Scientist: The target is the anti-sigma F factor antagonist from Eubacteriales.

Its sequence is: MKFELARSGNLLIVQVAGELDHHFADEIRMRIDAEIMKPPVRNILFDFNRLSFMDSSGIGMIMGRYKKIKALGGKAWIICNNPNATRILEMSGVFKFIEKCRDVHDAV

The starting design, a 91-residue minibinder, is: PNLSFEVLYKEIEPKLKGNYPEEDVRKVYENNRGRFEAFGREIKEKGLNYQQALDVAAKEIKKILKEDKITPDERMILFLFFLAVIKRVLS

Where on the target does it sit?

Colleague: On a mostly helical surface, where the target's nonpolar I59, M63, I88, M91 and F97 lie alongside S56, S92 and the positively charged R29, R65, K67, R87 and K96. All structures and binding effects here are computed rather than measured.

Scientist: The start is our running best for the first trial. Is the L83K variant a stronger binder?

Colleague: No, it is predicted to be far weaker. L83, in the binder's fourth helix, rests against target S56. With lysine there is no reliable bound arrangement, perhaps because a charge is costly to bury there.

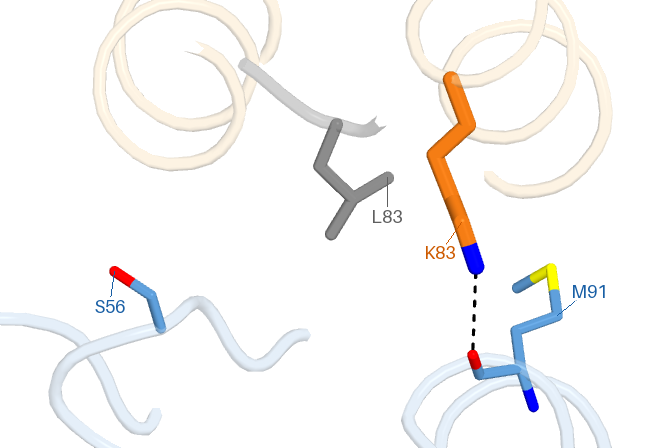
L83K near target S56 and M91, with the old side chain gray, the new one orange and target residues blue. Throughout, dashed lines are the polar contacts of just the one model drawn; only those that persist from model to model count as bonds in the text.

Scientist: Does K15R/M76R strengthen or weaken the complex?

Colleague: It weakens the predicted complex greatly, leaving the binder's placement uncertain. Binder K15 originally hydrogen-bonds to target S56, while M76 nestles among target I59, M63, S92, V94 and F97. Arginine probably suits that greasy patch poorly, though the two substitutions cannot be separated.

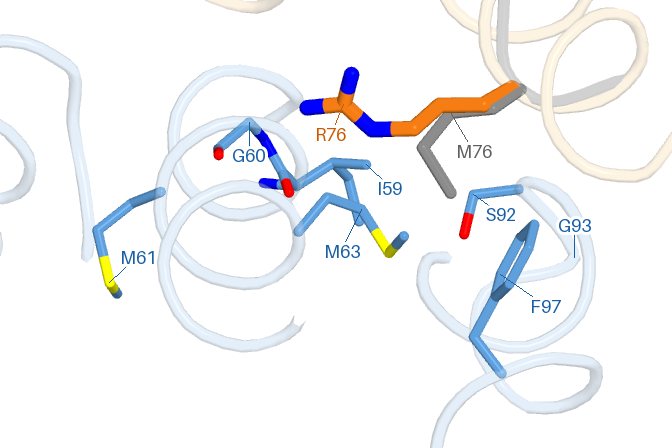
M76R, overlaid on the earlier pose, near target I59, M63, S92 and F97.

Scientist: Does D73N show enhanced affinity over the running best?

Colleague: No, predicted affinity is sharply diminished. Binder D73, in helix 4, only grazes target F97, yet the asparagine variant has no dependable docking position. The negative charge may matter, but that light contact doesn't explain the loss.

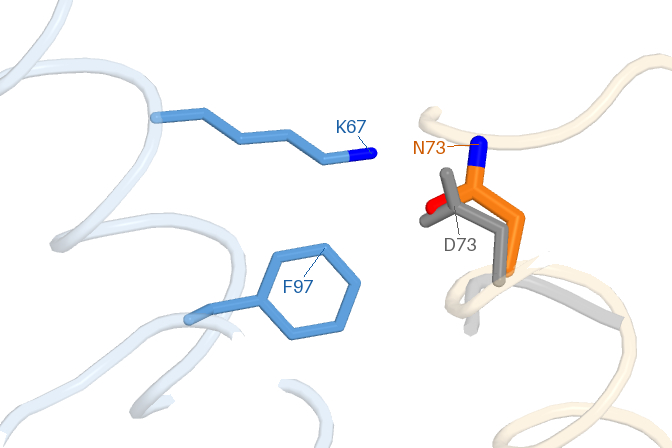
D73N, overlaid on the earlier pose, near target K67 and F97.

Scientist: Is L54Y a stronger binder?

Colleague: No, it is modelled as much weaker. L54, in the binder's third helix, fits against target R87, I88 and M91. Tyrosine yields no trustworthy complex, possibly because its rigid ring is too bulky.

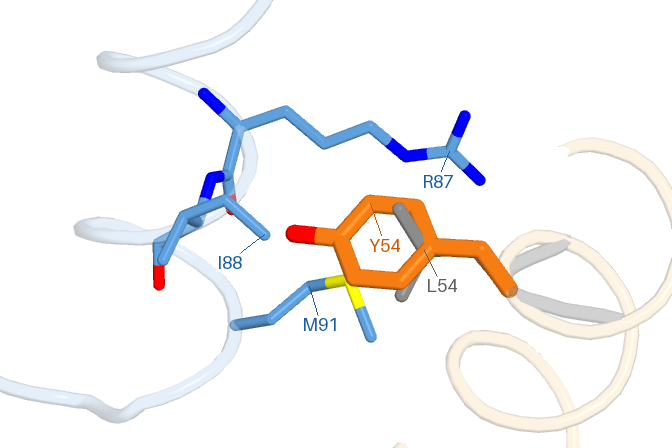
L54Y, overlaid on the earlier pose, near target R87, I88 and M91.

Scientist: Does L54V/D73M strengthen or weaken binding?

Colleague: It weakens predicted binding severely, and no clear binding mode emerges. Valine may fall short of the target residues that leucine reaches, while methionine removes the binder's charge at 73. Either or both could be responsible.

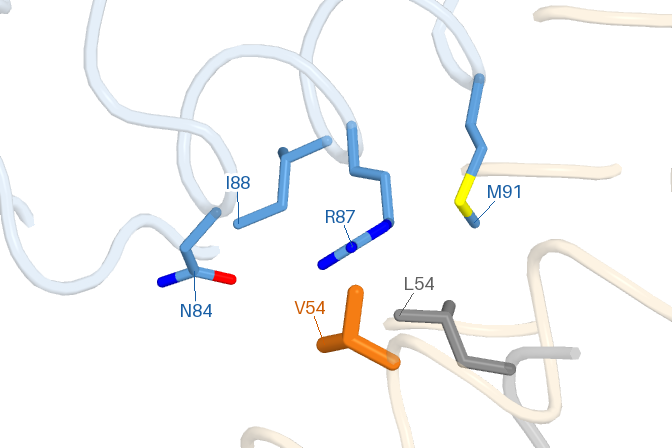
L54V beside target N84, R87, I88 and M91.

Scientist: Does M76N enhance affinity?

Colleague: No, computed affinity drops steeply, and the binder cannot be placed with confidence. Asparagine is shorter and more polar than methionine, so it probably cannot cover the nonpolar patch around target I59 and M63.

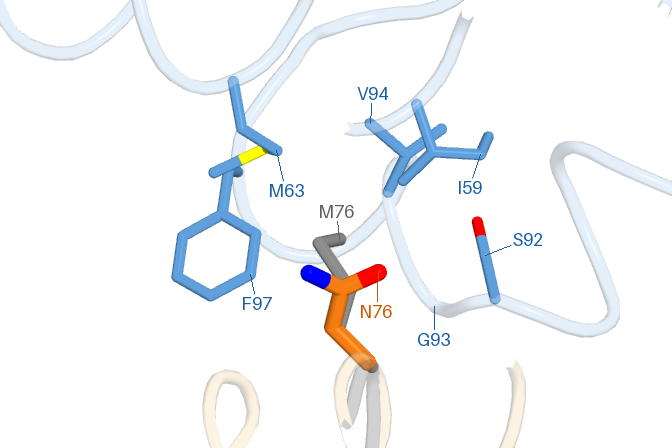
M76N, overlaid on the earlier pose, near target I59, M63, V94 and F97.

Scientist: Is L54M stronger than the running best?

Colleague: No, it is predicted to be equivalent, so the start stays. Methionine keeps contact with target M91 and makes a backbone hydrogen bond with R87, but loses I88. Its flexible chain may mimic leucine better than tyrosine can.

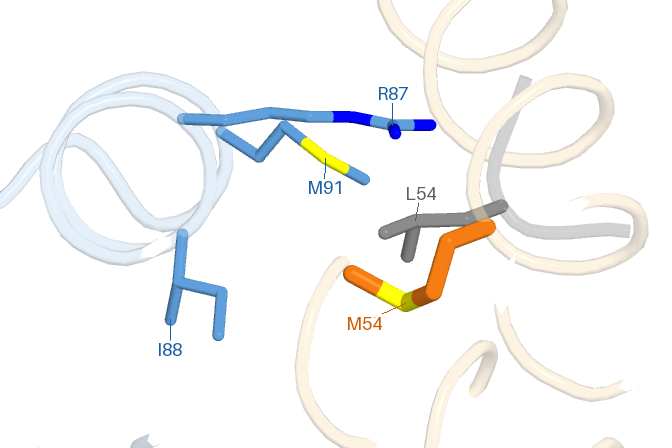
L54M beside target R87, I88 and M91.

Scientist: Does K17E strengthen or weaken the complex?

Colleague: It strengthens the modelled complex greatly. K17, on a binder loop, forms a salt bridge with target D26 but sits near the like charge of R29. Glutamate instead pairs with both target R29 and R65, plausibly turning repulsion into attraction. Binder N19 and Y20 also gain contact with target K67, although binder L54 and M76 lose some packing. This variant becomes the running best.

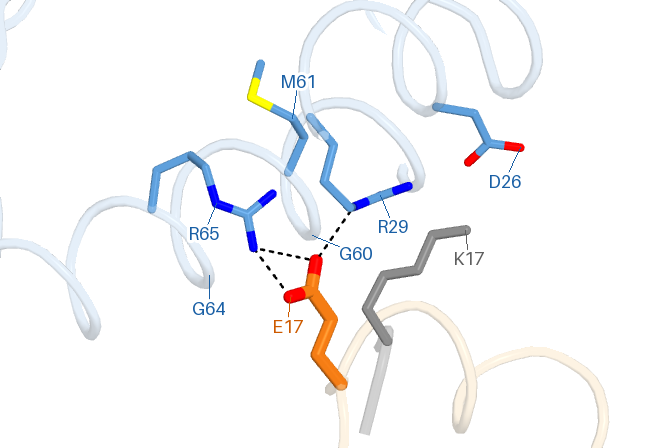
K17E among target D26, R29 and R65.

Scientist: Does adding A58E/R75Q enhance affinity?

Colleague: Yes, predicted affinity is enhanced, and both carry forward. In binder helix 3, E58 keeps alanine's contact with target M91 and adds a salt bridge to R87. In helix 4, Q75 hydrogen-bonds to the target backbone at M91, where arginine uses E90, and also to target K96. A neutral amide may suit that lysine's neighborhood better, but neither substitution is tested alone.

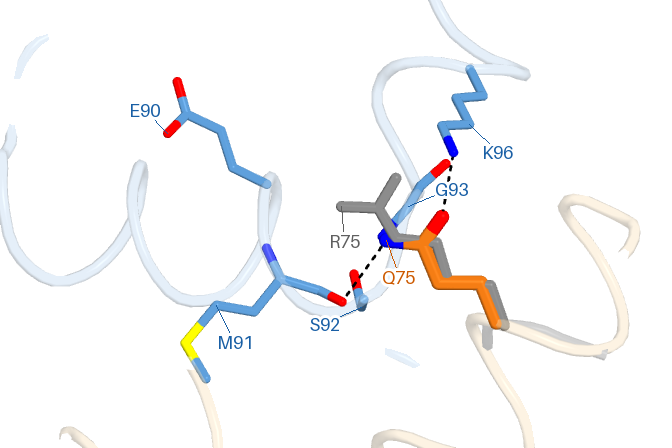
R75Q beside target E90, M91, S92, G93 and K96.

Scientist: Is the E17D variant a stronger binder?

Colleague: No, it is expected to be weaker. Aspartate keeps the salt bridge to target R65 and touches G60, but loses R29, while binder Y20 parts from target K67. Since the charge is unchanged, glutamate's extra reach seems to matter.

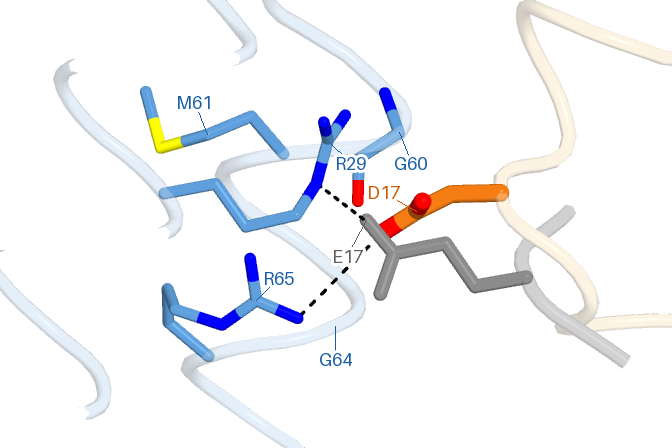
E17D near target R29, G60 and R65.

Scientist: Does N19H strengthen or weaken the complex?

Colleague: Neither, by the prediction, so N19 stays. Both side chains lean on target K67 from the binder loop. Binder Y20 loses its hydrogen bond to that lysine at no evident cost.

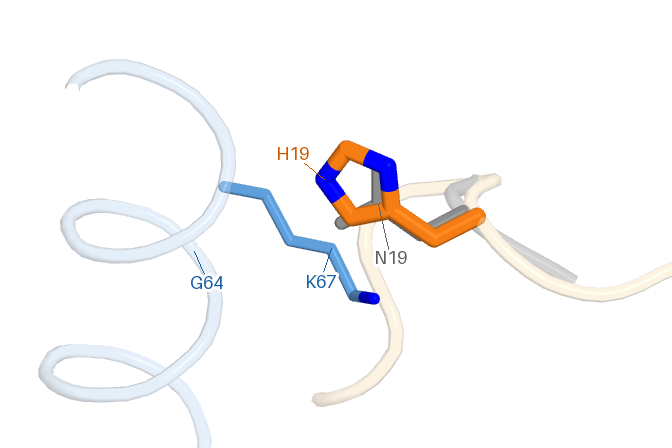
N19H beside target G64 and K67.

Scientist: Does N19E/D55Q show enhanced affinity?

Colleague: No, computed affinity is diminished. Binder E19 still touches target K67, without forming a salt bridge. Q55 gives up aspartate's salt bridge to target R87, and binder L54 loses contact with that arginine too. Those losses are a likely cause, though the substitutions come together.

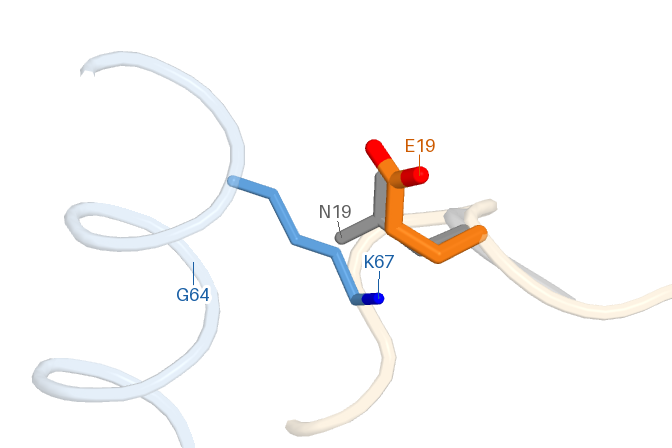
N19E beside target G64 and K67.

Scientist: Is P72Y/F79L a stronger binder?

Colleague: No, it is predicted to be weaker. In binder helix 4, Y72 meets target K96 and F97 as proline does, while L79 keeps target M91 and S92 but loses I88. Leucine may fill the space less well, but contacts shift elsewhere too, and replacing proline could contribute.

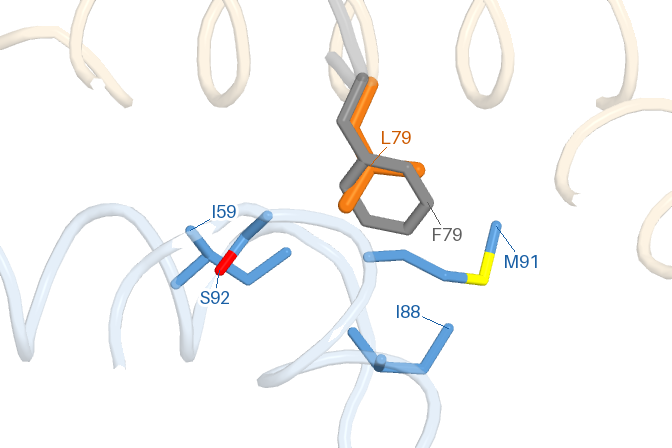
F79L among target I59, I88, M91 and S92.

Scientist: Does E58F strengthen or weaken binding?

Colleague: It does neither in the prediction, so E58 stays. Phenylalanine trades the salt bridge for packing across target R87, I88 and M91. Binder I61 and K62 now reach target M91, while binder L54 loses it and R87. The gains and losses appear to cancel.

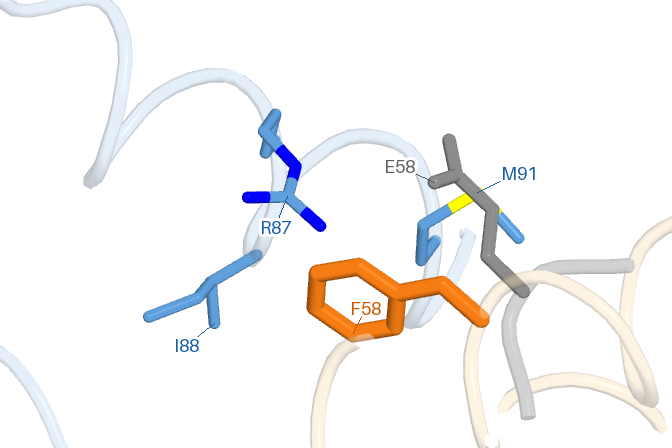
E58F beside target R87, I88 and M91.

Scientist: Does M76F show enhanced affinity over the running best?

Colleague: Yes, modelled affinity is enhanced, and the substitution is kept. Phenylalanine retains methionine's contact with target I59 and the backbone hydrogen bond to S92, and adds M63. Binder Y20 and L80 lose some packing, but the ring probably fills this nonpolar patch better, consistent with the poor showing of polar replacements.

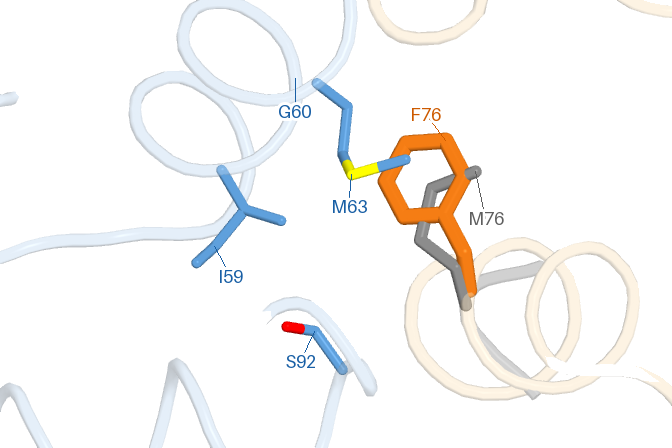
M76F among target I59, G60, M63 and S92.

Scientist: Is F79E a stronger binder?

Colleague: No, it is predicted to be weaker. Binder F79 spans target S56, I59, I88, M91 and S92, whereas glutamate keeps only M91 and S92. It likely pays both for lost packing and for putting a charge in oily surroundings.

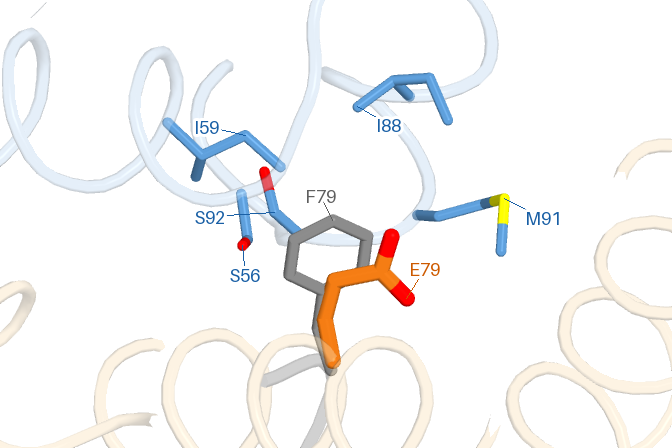
F79E among target S56, I59, I88, M91 and S92.

Scientist: Which design is best overall?

Colleague: The one carrying K17E/A58E/R75Q/M76F, which has a confidently modelled interface and is predicted to bind far better than the start.

Its sequence is: PNLSFEVLYKEIEPKLEGNYPEEDVRKVYENNRGRFEAFGREIKEKGLNYQQALDVAEKEIKKILKEDKITPDEQFILFLFFLAVIKRVLS

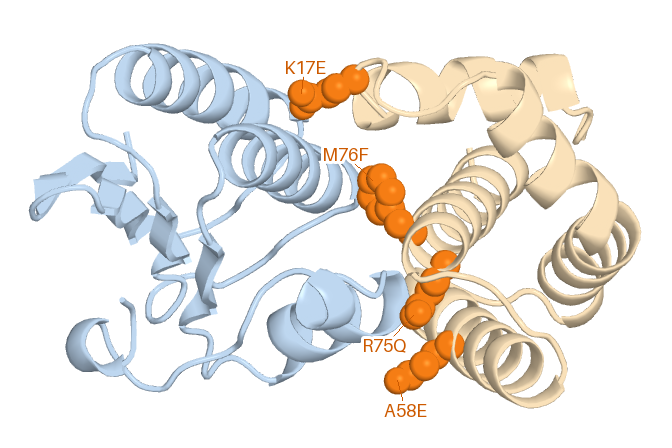
The final complex, with the target pale blue, the binder pale orange and side chains that differ from the start as orange spheres.

Scientist: What does this target want from a binder?

Colleague: The predictions favor a nonpolar face on binder helix 4, with phenylalanines at 76 and 79 covering target I59, M63, I88 and M91, and leucine at 83. Binder position 54 suits leucine or methionine.

Around that core, they favor acidic binder residues facing the target's positive charges: E17 reaching target R29 and R65, D55 pairing with R87, and D73, which pairs with K67 in the final model. Binder Q75 is favored together with E58, although 58 also accepts phenylalanine, and 19 tolerates histidine.

They argue against charged or polar side chains at binder positions 76, 79 and 83, tyrosine at 54, lysine or a shorter acid at 17, and removing the charge at 73 or, less certainly, at 55.